The target is a stress-response A/B barrel domain-containing protein. The site considered here is a largely helical surface, bordered by strand and loop residues, and the binder is a nanobody (VHH) of 126 residues.

Target sequence: MIRHVVAWKLAAEDDEGKVAAAASIQAALAPLPAIIPEIKSFSIGPNVAYADQNWDICLVADYDDLDGLETYQVHPEHLKAVDVVRPLVSARASVDFEL

Starting nanobody: QVQLQESGGGLVQPGSSLRLSCAASGFTFSDYWMHWVRQAPGKGPEWVSIISKSGKVANYATSVKGRFSISRDNPSKTLYLQMNSLRPEDSAVYYCARPVNPYWSGISLFGELAYRGQGTQVTVSS

Residues are numbered sequentially along each chain, not by an antibody scheme, and belong to the binder unless assigned to the target. The site runs from target L66 to R92 and also takes in target W8. Initially, CDR2 lies against target E70, T71 and V74, while CDR3 reaches target Q73, V82, R86 and R92. All structures and binding outcomes described here are computed, and none is measured. Each trial changes the incumbent, the best design so far.

The first trial combines I50P in CDR2 with E112D in CDR3. I50 rests against target V74 and L79, and E112 forms a salt bridge with target R86. The model estimates that the pair diminishes binding, so neither change is kept. The variant has no reliable pose. Proline may disturb the backbone, and the shorter aspartate may fall short of the arginine, but their effects cannot be separated.

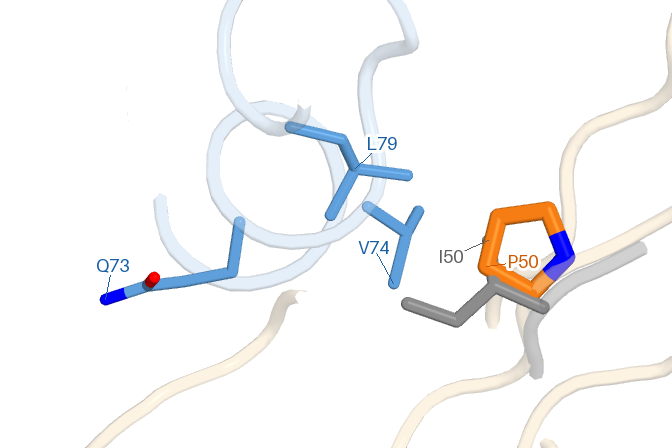
I50P near target Q73, V74 and L79, with the old side chain gray, the new one orange and target residues blue, as in all close-ups. Here and below, any dashes link polar atoms that lie close in one sampled model; the text follows the consensus of the predictions, so the two can differ.

The second trial makes S105G in CDR3, where serine hydrogen-bonds to both the side chain and the backbone of target Q73. This binder is predicted to bind more weakly than the incumbent and is set aside. It cannot be placed with confidence, but losing the hydroxyl and loosening the loop are both plausible costs.

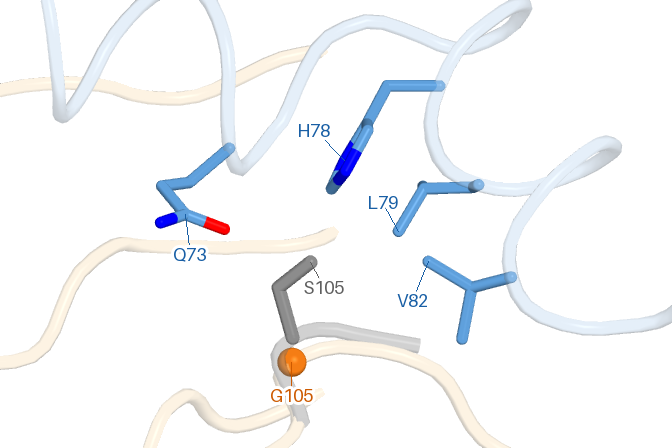
S105G beside target Q73, H78, L79 and V82.

The third trial pairs V57I in CDR2 with Y103H in CDR3. V57 touches target E70 and T71, and Y103 leans on target R92. The variant is expected to bind about equally well, and the incumbent stays. I57 keeps the valine's partners, whereas H103 only grazes the arginine. K56 gains contact with target D67, and S54 loses its hydrogen bond to target E70, so small gains and losses may cancel.

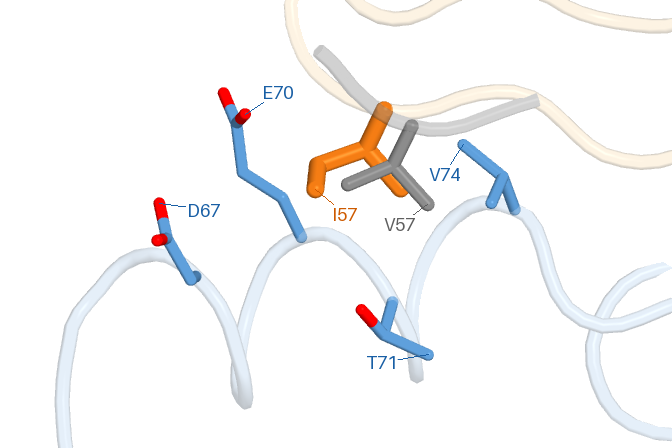
V57I with target D67, E70, T71 and V74.

The fourth trial introduces A58F in CDR2 and S108Y in CDR3. A58 makes only glancing contact with target V74, as S108 does with target D83 and R86. By the model's estimate, these changes reduce binding, and they are dropped. No trustworthy pose emerges, though one or both aromatic rings may be too bulky for positions so near the target.

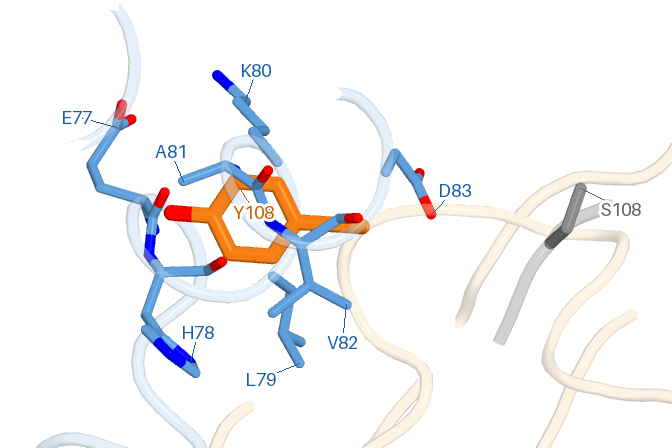
S108Y, with the variant overlaid on the earlier design's pose, beside target residues E77 to D83.

The fifth trial joins W33D in CDR1 to L113Y in CDR3. W33 lies against target Q73, while L113 has no consistent partner on the target. Predicted binding is stronger than the incumbent's, and both changes are carried forward. D33 now touches target V74, and Y113 rests on target R86. S54 and N59 gain backbone-mediated hydrogen bonds with target E70 and V74, respectively, although framework W47 leaves target L79. An aromatic ring suits arginine's flat charged group, and a smaller residue 33 may let CDR2 settle, but neither change can be credited alone.

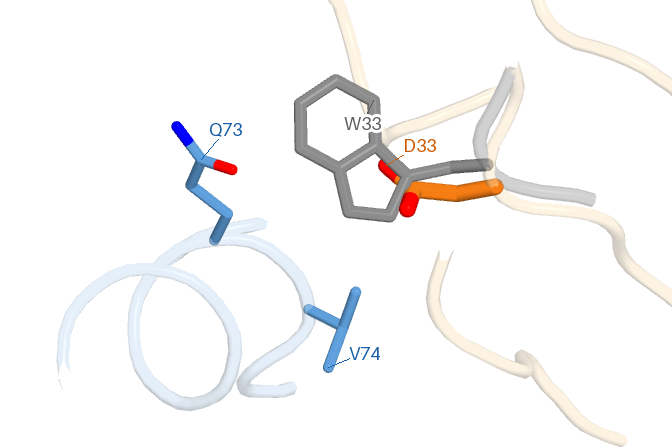
W33D next to target Q73 and V74.

The sixth trial tests K56R in CDR2 with Y113R. K56 forms a salt bridge with target D67, and Y113 contacts target R86. The variant probably binds about as well, according to the model, so the incumbent is retained. R56 preserves the bridge. R113 still lies against target R86, bringing like charges together at no evident net cost.

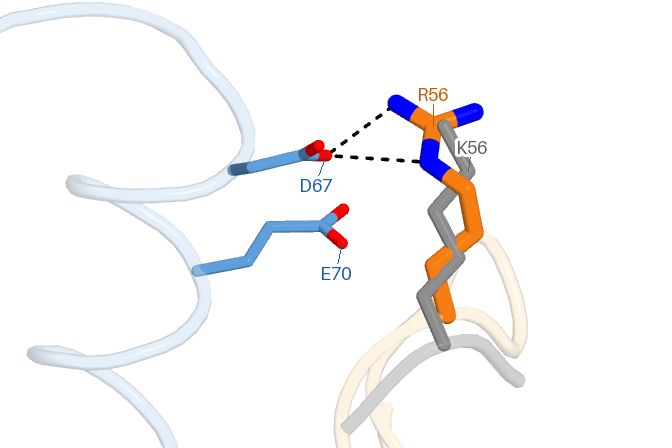
K56R with target D67 and E70.

The seventh trial couples S54D in CDR2 with Y113R. S54 hydrogen-bonds to target E70 through both backbone and side chain, and Y113 again starts against target R86. The model estimates a large loss of binding, and the pair is discarded. No dependable pose is available. Because Y113R is tolerated alongside K56R, suspicion falls on D54, which target D67 and E70 would likely repel, although the trial does not isolate it.

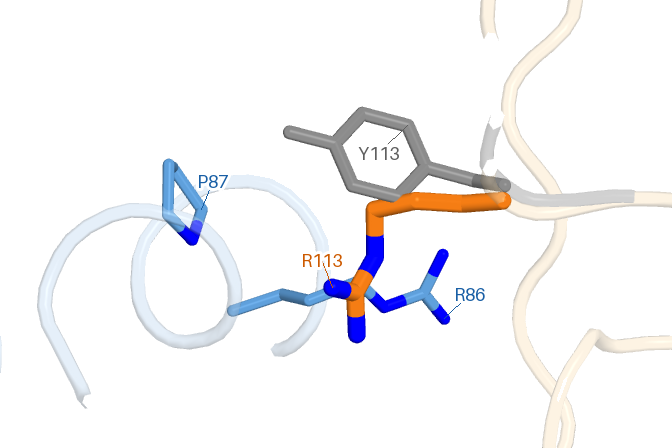
Y113R, with the variant superimposed on the earlier design's pose, near target R86 and P87.

The eighth trial makes N59H in CDR2 and G106Y in CDR3. N59 hydrogen-bonds to the backbone of target V74 and touches target P76, while the G106 backbone bonds to target R86. This binder is predicted to bind far more weakly than the incumbent, which stands. Its placement is uncertain. Histidine may not reproduce the asparagine's bond, and tyrosine may not fit the space or backbone shape available to glycine.

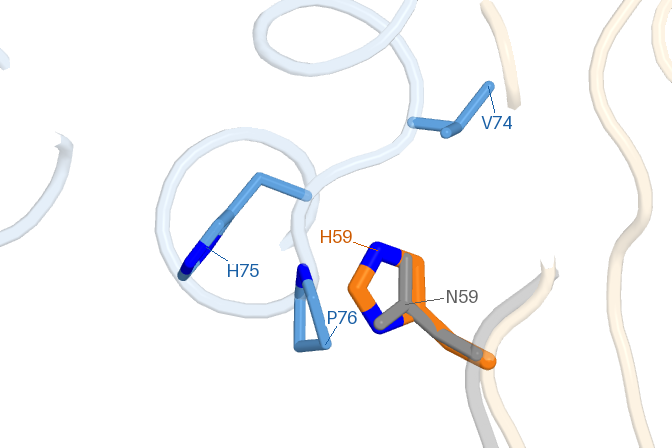
N59H beside target V74, H75 and P76.

The ninth trial makes S54R alone, replacing the serine that hydrogen-bonds to target E70. The variant is expected to bind better and becomes the incumbent. R54 forms salt bridges with target D67 and E70, lies along target L66 and hydrogen-bonds to its backbone. V57 gains contact with target E70, while K56 gives up its bridge to target D67. A long, positive side chain appears to complement this acidic patch, a reading that also fits the result with S54D.

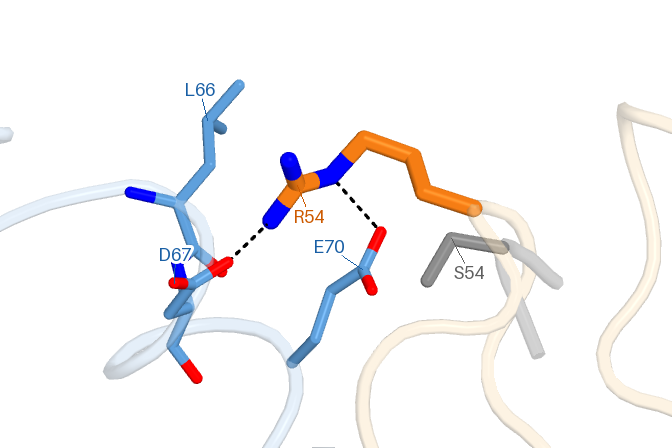
S54R with target L66, D67 and E70.

The tenth trial combines W104F and Y113D in CDR3. W104 sits among target V82, V85, R86, V89 and R92, and Y113 adjoins target R86. The model finds binding essentially unchanged, and neither change is adopted. F104 loses target V85 and R92 but adds a backbone hydrogen bond to target R86, with which D113 forms a salt bridge. These gains may offset the smaller ring and the loss of hydrogen bonds from S105 and G106.

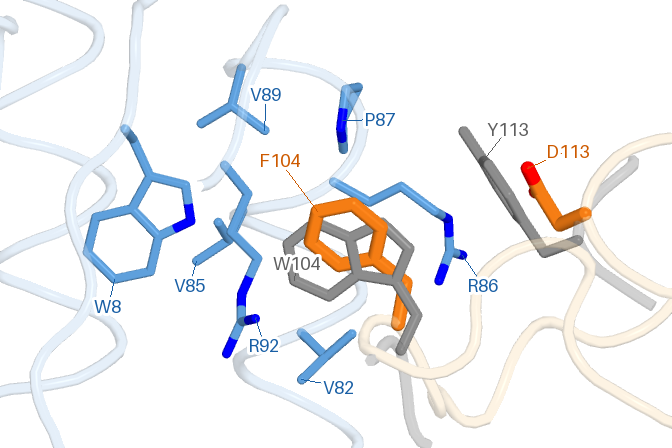
W104F and Y113D among target W8, V82, V85, R86, V89 and R92.

The eleventh trial introduces N101D and Y103G, also in CDR3. N101 has no stable target contact, and Y103 rests on target R92. This binder is computed to bind more strongly than the incumbent and replaces it. D101 forms a salt bridge with target R92, and the G103 backbone hydrogen-bonds to the same residue. W104 now reaches target W8, while W47 and K56 regain target L79 and D67, respectively. Added negative charge, room freed by removing the ring, or both may be responsible.

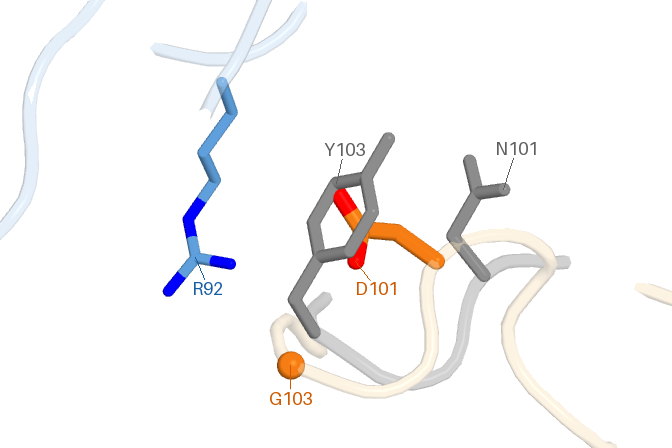
N101D and Y103G beside target R92.

The twelfth trial, D101E, lengthens the side chain that bridges to target R92. The variant is predicted to bind about equally well, so D101 remains. E101 scarcely reaches the arginine, G103 loses its bond to it, and W104 exchanges target R86 and V89 for target H78. The contacts do not readily explain this tolerance, which cautions against treating the salt bridge as essential.

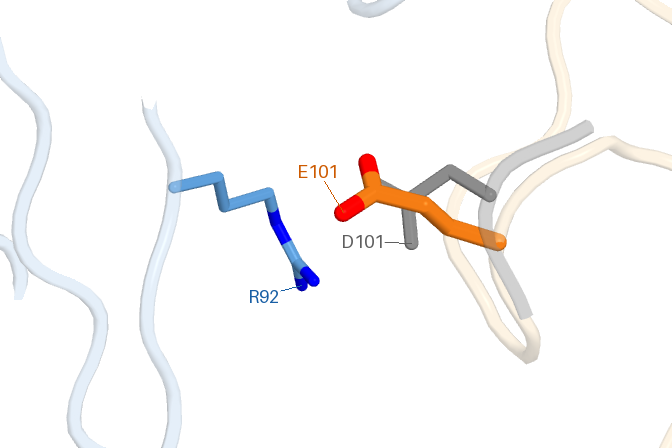
D101E near target R92.

The thirteenth trial makes W104Y, where tryptophan touches target W8, V82, V85, R86, V89 and R92. The model estimates no clear change in binding, and tryptophan is kept. Y104 retains target V82, R86 and R92 and hydrogen-bonds to target W8, perhaps compensating for reduced contact with the valines.

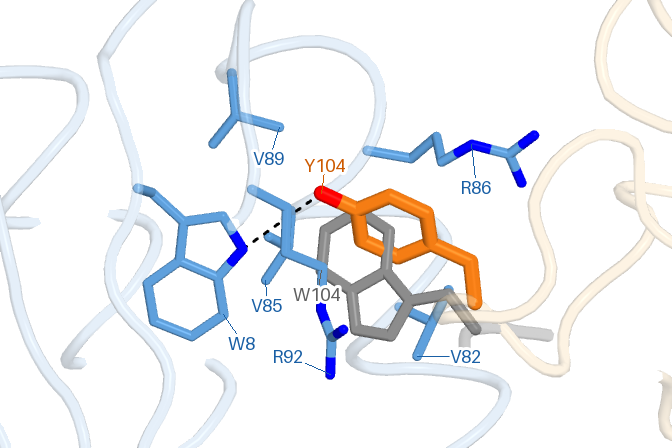
W104Y among target W8, V82, V85, R86, V89 and R92.

The fourteenth trial tests V57R, at a valine now lying against target T71 and V74. Predicted binding roughly matches that of the incumbent, which is retained. R57 forms a salt bridge with target D67 and a hydrogen bond with target T71. Since R54 and K56 already engage that aspartate, further positive charge may add little.

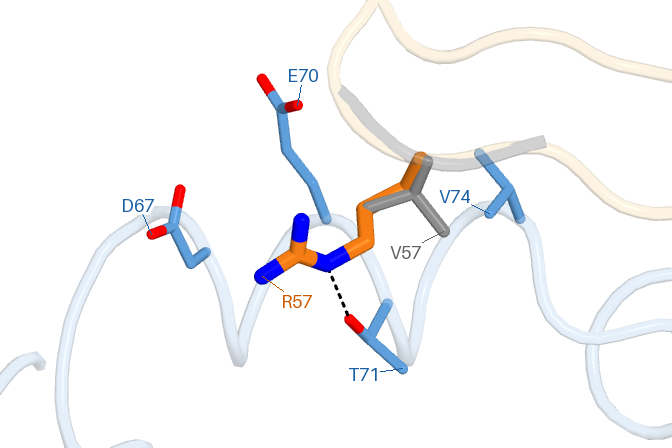
V57R with target D67, E70, T71 and V74.

The fifteenth trial pairs I107L with Y113P in CDR3. I107 nestles against target L79 and K80 and bonds through its backbone to target D83, while Y113 contacts target R86. The variant is expected to bind far worse and is not kept. L107 only brushes target D83, P113 has no lasting target contact, and S108 loses its backbone bond to target D83. Altered branching at 107 or proline's constraint at 113 could displace the loop.

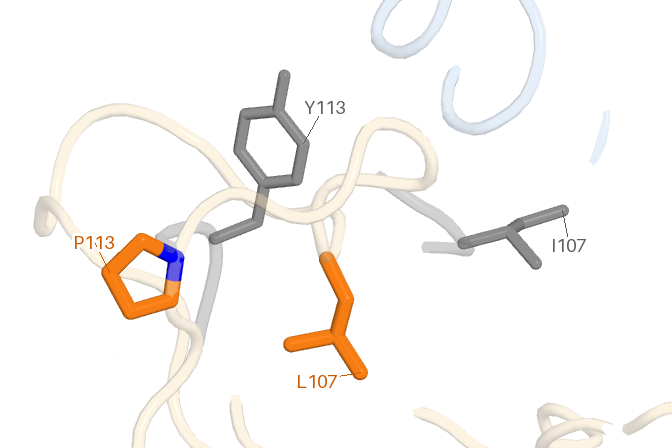
I107L and Y113P, with the old binder overlaid on the new pose and no target residue near enough to draw.

The sixteenth trial combines W104F with Y113Q, changing the tryptophan that spans target W8 and the nearby valines, and the tyrosine beside target R86. The model estimates that binding stays about the same, leaving the incumbent in place. F104 touches target V82, R86, V89 and R92, and Q113 both lies against and hydrogen-bonds to target R86. Each replacement seems to preserve enough of its predecessor's role.

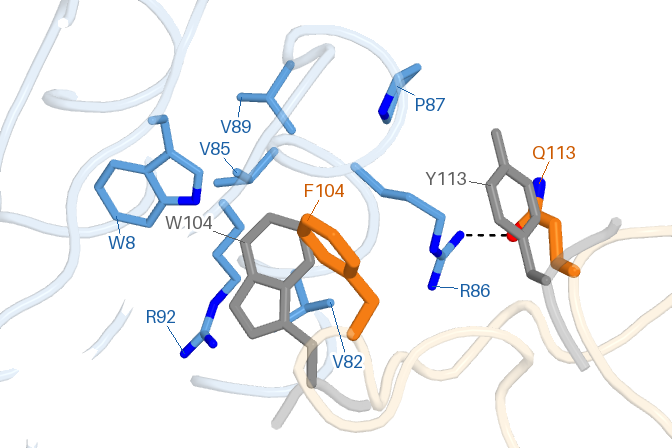
W104F and Y113Q among target W8, V82, V85, R86, V89 and R92.

The best design overall is that of the eleventh trial, carrying W33D, S54R, N101D, Y103G and L113Y. It is predicted to bind far better than the starting nanobody, with a confidently modelled interface.

Final nanobody: QVQLQESGGGLVQPGSSLRLSCAASGFTFSDYDMHWVRQAPGKGPEWVSIISKRGKVANYATSVKGRFSISRDNPSKTLYLQMNSLRPEDSAVYYCARPVDPGWSGISLFGEYAYRGQGTQVTVSS

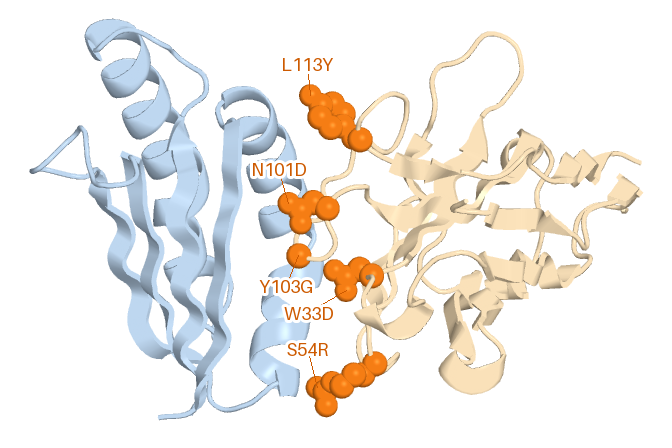
The final complex, with the target pale blue, the binder pale orange and side chains that differ from the start as orange spheres.

The predictions favor a binder that complements both charged ends of this site. At target D67 and E70, they favor a long, positive residue at 54, the only gain traced to a single change, supported by K56. Toward target R92, they favor an acidic residue at 101 together with glycine at 103. Between these ends, W47, I50 and I107 cover target L79, and an aromatic residue at 104 meets the patch around target V82, with tryptophan, tyrosine and phenylalanine all accommodated. D33 and Y113 are favored as a pair, although 113 accepts varied side chains that still reach target R86.

The predictions also favor keeping serine over glycine at 105. Less certainly, because the evidence comes from paired changes, they favor retaining N59, I107 and E112, and avoiding negative charge at 54, proline at 50 or 113, and bulky rings at 58, 106 or 108.